The target is a toxin of the RelE/ParE family, from a type II toxin-antitoxin system of Pseudomonadota. The site is a largely helical surface with a strand alongside, where hydrophobic side chains lie among charged ones.

Target sequence: MPGRPVIPTRLAKQDVEDELTHYLVDEGSEQAALGFIAEIEQAYDRLAKHPNIGSPRYGYELSLPGLRSWPLDRYAHLIFYIEREDHVEVWRMLNGKRDIPAWLLNDDSAFH

The binder is a 112-residue nanobody that starts from this sequence: EVQLVESGGGLVQAGGSLRLSCVASGIAVSDEIMAWYRQPPGNERDWVATIVRPFTLYADSVKGRFTVSRDNAKNTLYLQMNSLEPEDTATYYCWDLYYAIWGQGTLVTVSS

Backbone model:
């Protein structure tokens, strides 16, 4: 199925790797890791095709025009992304149950 | 400019072996979370295996028969398929999690 390229930032890649390491090493659960990967695959495929479906809520709260978020289904994570002219740029993959960090609200490091 | 190109499919008798290749460009396979999927004729796409350093995870239906490996010098992901069964007949795709990109697929047909 065609769609725009989904291009993650370095931080977004690190977010996913950190969560997978947590599931595989700390929890020892291949099933949790595989479920997480499967939901990311489905989410990225959907965002590649329909980048405007995510909530603009955090974009408004953080005064970052264009920032959207998309929740995973069985996991508490949110994909933070922005639609660019020719791709979807994924900024972060953050666990919503682990406090959306105050640094996201006061620090623009996720956006460099 | 990220591209994945699968090759190595073909016709093989049950009990035989094949090795599929997924040559990547625009990314380094060593840095990515990558997977193999397959789509049997007339059916939905099924997950086969995922490599997420240093782990490799397999679907129960292929454990012990299939092995994923990388050759970083050739920027290639491999799927070694042994003890093939007619139920393994499918178009095989490699997939990159971060870029949400699929290859075009390579057809494997296992005759009884």
């Amino acid at each position: 199925m065609p769609g725009r390229p989904v291009i993650p930032t370095r931080l977004a890649k690190q977010d996913v790797e950190d969560e997978l390491t947590h599931y595989l090493v700390d929890e020892g659960s291949e099933q949790a890791a595989l479920g997480f990967i499967a939901e990311i695959e489905q989410a990225y495929d959907r965002l590649a095709k329909h980048p405007n479906i995510g909530s603009p809520r955090y974009g408004y709260e953080l005064s970052l025009p264009g920032l959207r978020s998309w929740p995973l289904d069985r996991y508490a994570h949110l994909i933070f992304y922005i639609e660019r002219e020719d791709h979807v740029e994924v900024w972060r993959m953050l666990n919503g149950k682990r406090d959306i960090p105050a640094w996201l609200l006061n620090d623009d490091s996720a956006f460099h | 400019e990220v591209q994945l190109v699968e090759s190595g499919g073909g016709l093989v008798q049950a009990g035989g072996s094949l090795r599929l290749s997924c040559v990547a460009s625009g990314i380094a396979v060593s840095d990515e979370i990558m997977a193999w999927y397959r789509q049997p004729p007339g059916n939905e796409r099924d997950w086969v295996a995922t490599i997420v350093r240093p782990f490799t995870l397999y679907a129960d239906s292929v454990k012990g028969r299939f092995t994923v490996s990388r050759d970083n010098a050739k920027n290639t992901l491999y799927l070694q398929m042994n003890s093939l069964e007619p139920e393994d007949t499918a178009t095989y795709y490699c997939w990159d999690l971060y870029y949400a990109i699929w290859g075009q697929g390579t057809l494997v047909t296992v005759s009884s």

Residues are numbered sequentially along each chain, not by an antibody scheme. All structures and binding effects are computed rather than measured.

In the starting design, CDR3 supplies much of the interface. Binder W95 and L97 cover target I37, I40 and E41, while binder Y98, Y99 and A100 span the region from target V6 to E17 and reach Y44. CDR2 lies against target L20, L24, V25, E30 and L34, and binder E32 forms a salt bridge with target K13. Each variant is made from and compared with the working design, the best so far, which is initially this sequence.

The F55Y and Y98R changes together are predicted to hurt binding severely. Binder F55 ordinarily rests on target L24 and V25. Binder Y98 lies against target P8, K13 and V16, with hydrogen bonds to E17 and the K13 backbone. The variant has no reliable pose, so its contacts are unknown, but exchanging an aromatic ring for a positive charge near K13 is a plausible cost. Neither mutation is kept.

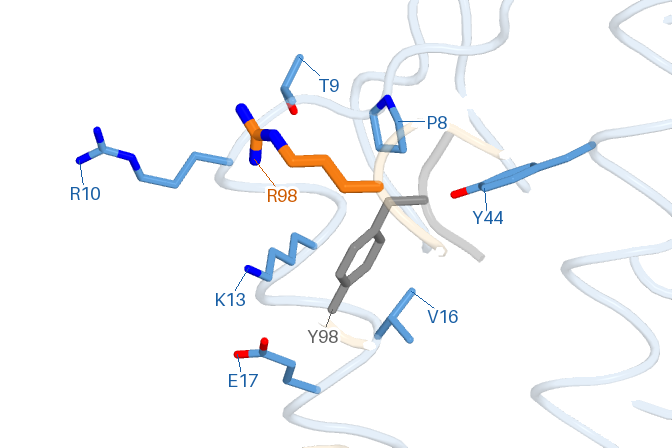
Binder Y98R near target P8, K13, V16 and E17, with the old side chain gray, the new one orange and target residues blue. In every panel, a dashed line is a polar contact in that particular model; the discussion ignores those that don't recur across predictions.

In the predictions, F55Y alone appears to be neutral. Tyrosine covers target L24 and V25 as phenylalanine does, although binder A100 loses its contact with target V6. The added hydroxyl seems tolerated, which points to Y98R as the main liability in the preceding pair. The working design is unchanged.

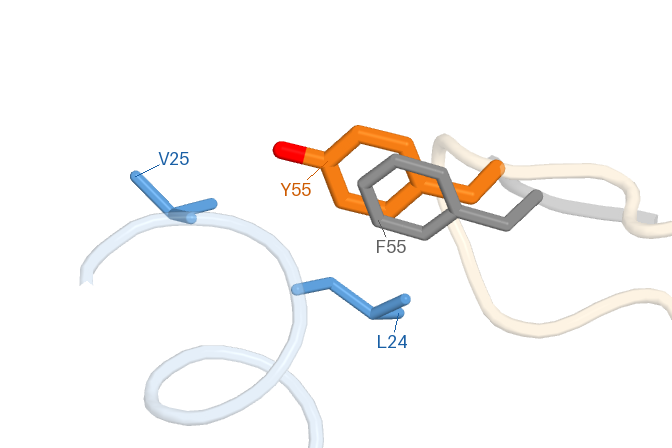
Binder F55Y beside target L24 and V25.

The computed effect of F55H with L97F on binding is neutral. Binder H55 contacts target L20, T21 and L24, adding a hydrogen bond to T21 but leaving V25. Binder F97 extends beyond target I40 to E41 and Y44, and binder K63 gains a salt bridge with target E30. These gains may be offset as binder Y98 loses target V16 and binder A100 loses target V6 and Y44. The pair is not adopted.

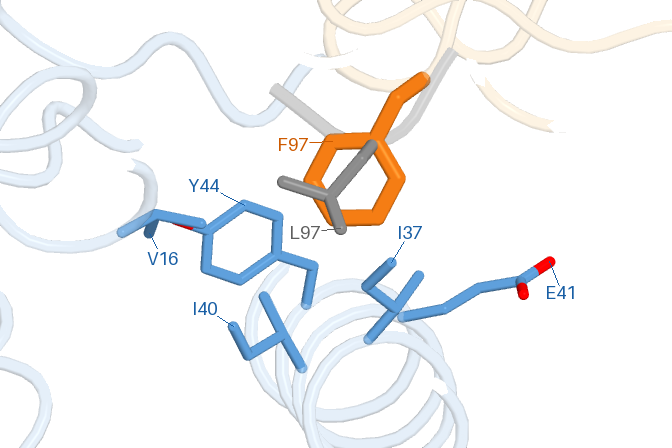
Binder L97F among target V16, I37, I40, E41 and Y44.

In models of the complex, the variant with F55I and Y99L binds less favorably than the working design. Aliphatic side chains replace the rings that meet target L24 and V25 from CDR2 and target I7 and P8 from CDR3. Flat rings may fit these surfaces better, but the new pose is uncertain and neither mutation is isolated. Both are dropped.

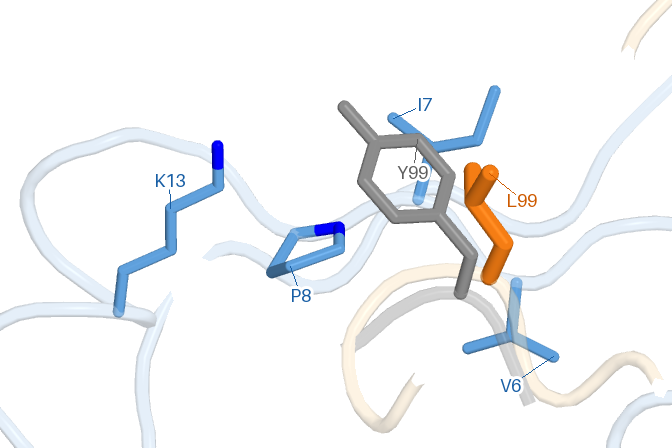
Binder Y99L near target V6, I7, P8 and K13.

For this binder, A100G is predicted to be binding-neutral. Alanine contacts target V6 and Y44, whereas glycine only grazes Y44, and binder Y98 also loses target V16. The methyl group apparently contributes little in this pose. Alanine stays.

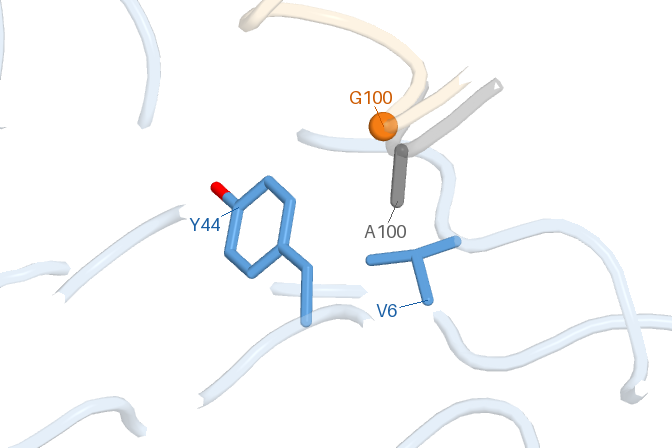
Binder A100G beside target V6 and Y44.

The L97H and Y99R changes are together neutral for predicted binding. Binder H97 trades target I40 for I37 and E41, forming a hydrogen bond with E41. Binder R99 gives up the tyrosine's packing against target I7 and P8 and merely brushes V6 and I7. The salt bridge from binder K63 to target E30 appears again, while binder Y98 loses target V16 and binder A100 loses target V6 and Y44. Polar gains may balance the lost packing, and neither mutation is retained.

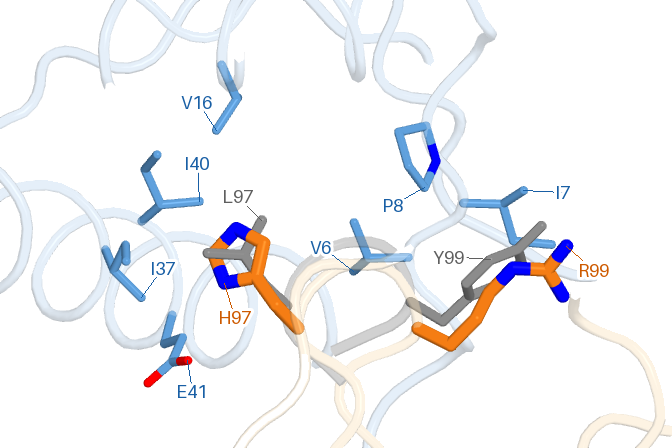
Binder L97H and Y99R with target V6, I7, P8, I37, I40 and E41.

According to the calculations, L57Y appears to boost binding greatly. Leucine at this CDR2 position contacts target L24, E30 and L34. Tyrosine leaves L24, keeps the other two and forms a hydrogen bond with E30. A ring tipped with a hydroxyl plausibly suits this spot, where a hydrophobic side chain adjoins a carboxylate.

The pose also shifts, so the gain may reach beyond that hydrogen bond. Binder Y37, T50 and L97 gain contacts with target E41, L34 and V16, respectively, while binder F55 comes away from target L24 and V25. The L57Y variant becomes the working design.

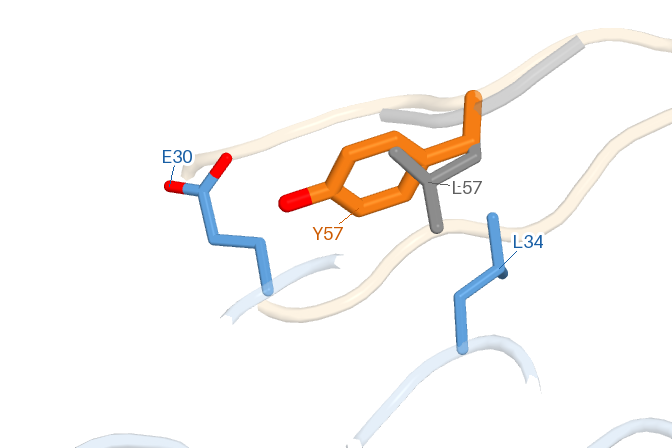
Binder L57Y beside target E30 and L34, with the old binder laid onto the new pose.

The predicted effect of L97F on binding is now strongly negative. Binder L97 sits among target V16, I37 and I40, and the phenylalanine variant cannot be placed with confidence. Phenylalanine is tolerated alongside F55H in the starting design, so the shifted pose may leave less room for a ring. Leucine is kept.

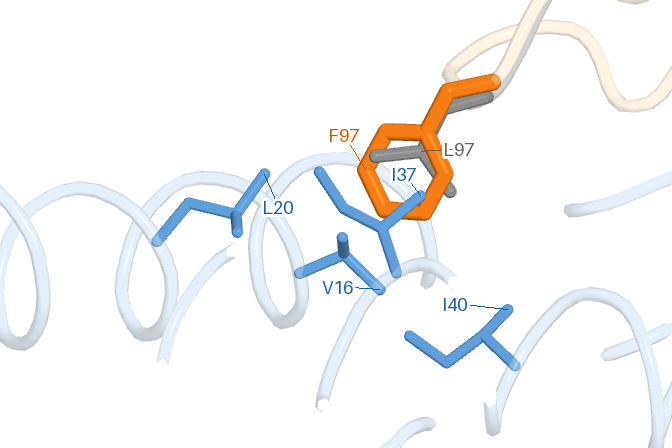
Binder L97F among target V16, L20, I37 and I40.

When modelled with the target, the variant carrying F55R and A100M binds far less favorably than the working design. Before mutation, binder F55 contacts target E30, and binder A100 lies against target P8 and Y44. No dependable pose emerges afterward. Methionine may be too long for the alanine's space, though its effect cannot be separated from that of F55R. Both are discarded.

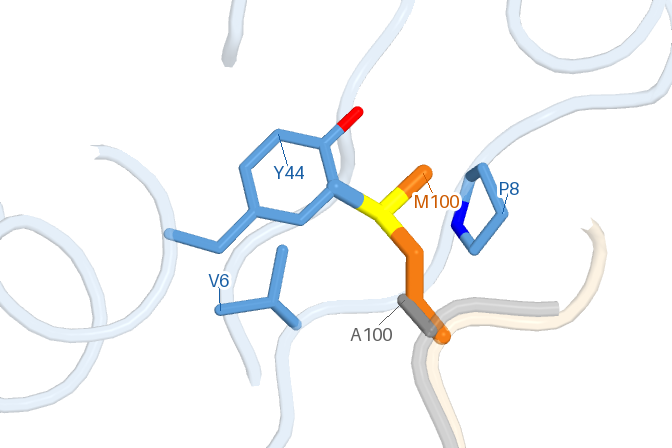
Binder A100M near target V6, P8 and Y44.

For this binder, Y98E with Y99S is expected to hinder binding. Binder Y98 covers target V16, E17 and L20, and glutamate instead puts a negative charge close to E17. Binder Y99 rests on target K13, whereas serine makes only glancing contact with V6, P8 and K13. Charge repulsion and lost aromatic surface may both contribute, and the pair is not kept.

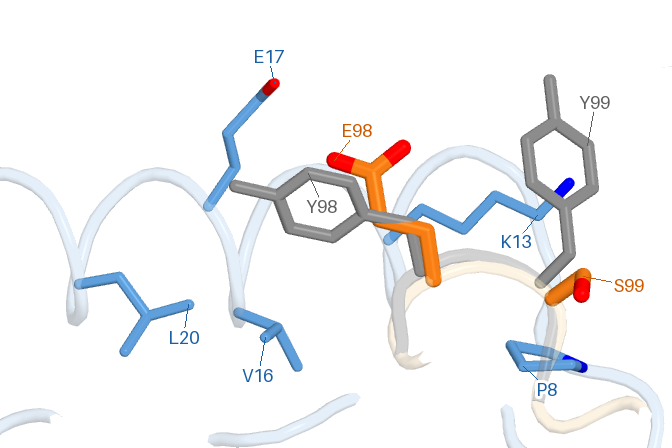
Binder Y98E and Y99S with target P8, K13, V16, E17 and L20.

The D31K and Y98F changes together are predicted to help binding. Binder F98 stays against target V16 and E17 but no longer contacts L20, suggesting that the ring matters more than the hydroxyl in this pose. Binder position 31, in CDR1, has no consistent target contact as either aspartate or lysine. The contacts do not explain the gain, and neither mutation can be credited alone. Both join L57Y in the working design.

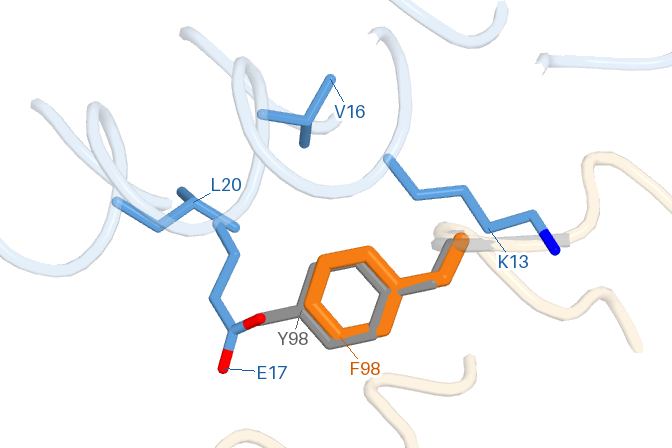
Binder Y98F beside target K13, V16, E17 and L20.

In the predictions for this updated background, L97F appears to compromise binding severely. Leucine still occupies the patch formed by target V16, I37 and I40, and phenylalanine again leaves the pose unresolved. The repeated result is consistent with a tight space, and the mutation is rejected.

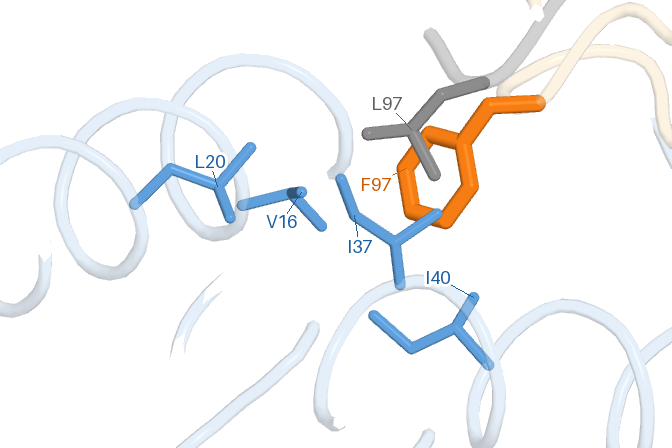
Binder L97F with target V16, L20, I37 and I40.

The computed effect of E32S combined with L97F is strongly negative. Binder E32 no longer has a stable target contact in the working design, while L97 holds the same hydrophobic patch. The variant has no trustworthy pose. L97F alone suffices for a large loss, so little can be learned about E32S, and neither is adopted.

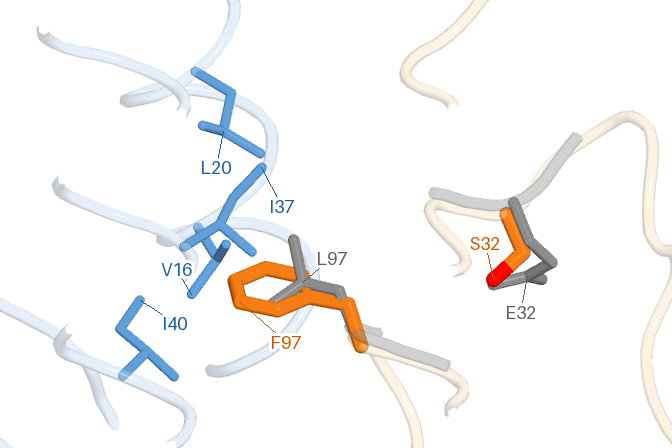
Binder L97F and E32S, shown with target V16, L20, I37 and I40.

In models of the complex, the variant with F55Y and A100R binds much less favorably than the working design. Binder F55 only skims target E30 at this stage, whereas binder A100 nestles against target V6, P8 and Y44. The new contacts cannot be established, but a long, charged side chain in that largely nonpolar space is the likelier problem. The pair is set aside.

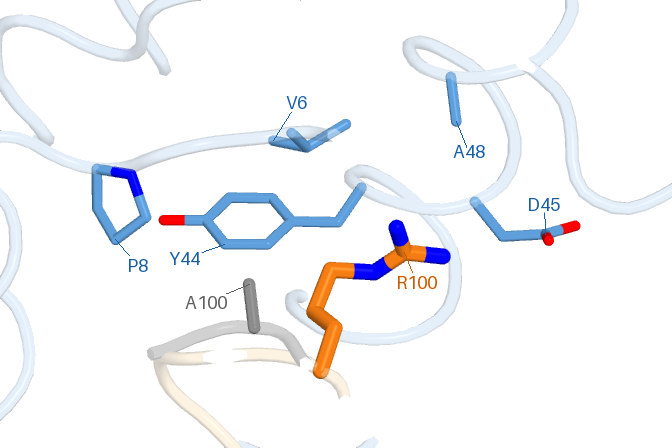
Binder A100R near target V6, P8, Y44, D45 and A48.

For this binder, A100R alone is predicted to hinder binding greatly. Replacing the alanine beside target V6, P8 and Y44 again gives no reliable pose. Arginine is therefore enough to cause a large loss without F55Y, presumably through its bulk, its charge or both. The working design keeps alanine.

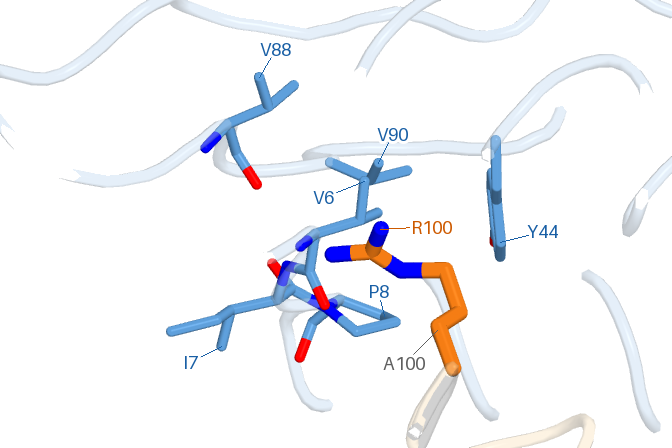
Binder A100R near target V6, I7, P8 and Y44, with the variant laid onto the earlier design's pose.

The T50W change sharply hurts predicted binding. Threonine at this CDR2 position contacts target L34, and tryptophan reaches both L34 and I37. The contacts alone do not account for the loss, although the large indole may be hard to accommodate without disturbing the surrounding fit. Threonine is retained.

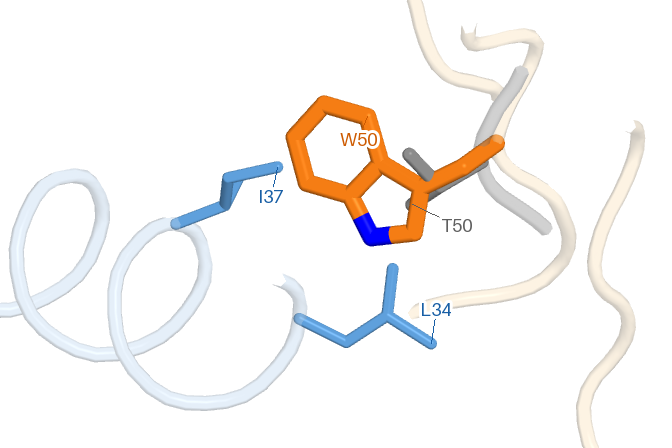
Binder T50W beside target L34 and I37.

According to the calculations, L97I appears to compromise binding severely. Isoleucine keeps target V16, I37 and I40 and adds L20, while binder V52 and F98 gain target L24 and L20, respectively. However, binder W95 loses target I37. Branching closer to the backbone may disturb how binder residues 95 and 97 fit together against the target, a cost that the added contacts apparently do not repay. The mutation is not kept.

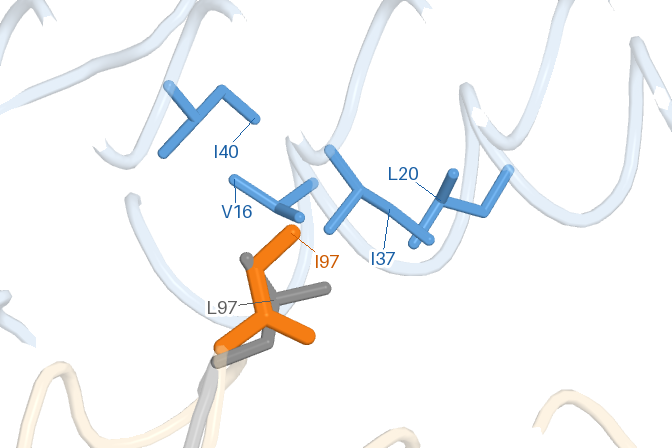
Binder L97I among target V16, L20, I37 and I40.

The predicted effect of R53L with W95E on binding is strongly negative. Binder R53 has only marginal contact with target T21 and L24, while binder W95 lies across target I37 and E41. The variant's pose is undetermined. Glutamate would remove a broad hydrophobic surface and bring a like charge toward E41, making W95E the more plausible cause, although it is not tested alone. Both mutations are dropped.

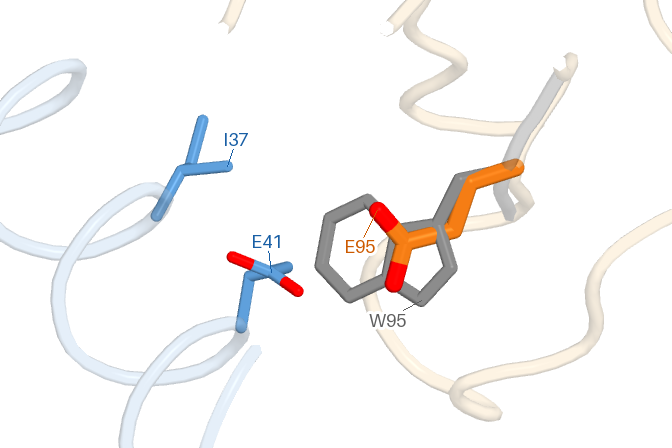
Binder W95E near target I37 and E41, with the variant laid onto the earlier design's pose.

When modelled with the target, the A100L variant binds far less favorably than the working design. Alanine fits against target V6, P8 and Y44, but leucine yields no convincing placement. Because leucine is uncharged and hydrophobic, size is the simplest explanation shared with the arginine and methionine variants. That reading also agrees with the tolerance of glycine in the starting design. Alanine remains.

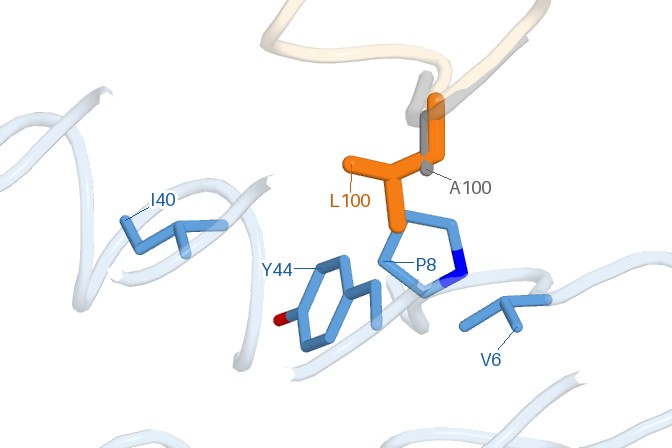
Binder A100L near target V6, P8, I40 and Y44.

The best design overall carries D31K, L57Y and Y98F. It is predicted to bind far more favorably than the starting design, and its interface is modelled with moderate confidence.

Final sequence: EVQLVESGGGLVQAGGSLRLSCVASGIAVSKEIMAWYRQPPGNERDWVATIVRPFTYYADSVKGRFTVSRDNAKNTLYLQMNSLEPEDTATYYCWDLFYAIWGQGTLVTVSS

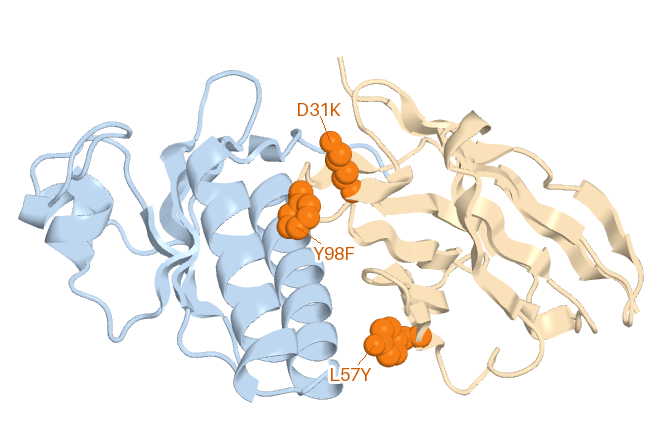
The whole final complex, with the target pale blue, the binder pale orange and the side chains that differ from the start as orange spheres.

Against this target, the predictions favor a closely fitted hydrophobic CDR3 supported by polar contacts to acidic residues. Tyrosine at binder position 57 gives the clearest gain, lying against target L34 and hydrogen bonding to E30. In the resulting pose, the favored CDR3 has tryptophan at 95 across target I37 and E41, leucine at 97 among target V16, I37 and I40, and a small residue at 100 against target V6, P8 and Y44. An aromatic ring at binder position 98 suits target V16 and E17. Binder Y99 rests on target K13, though its contribution is never isolated.

Around this core, compact binder T50 meets target L34. In the binder framework, Y37 and W102 contact target E41, and R45 forms salt bridges with target E41 and D45, although these positions are untested. Binder position 55 tolerates other rings in the starting pose and makes little contact in the final one.

In that final pose, the predictions argue against bulk at binder positions 50 and 100, and against phenylalanine or isoleucine at 97. With less certainty, because the evidence comes from paired mutations, they also disfavor charged side chains at 98 and glutamate at 95. Side chains that match the available space fare better here than those that simply touch more of the target.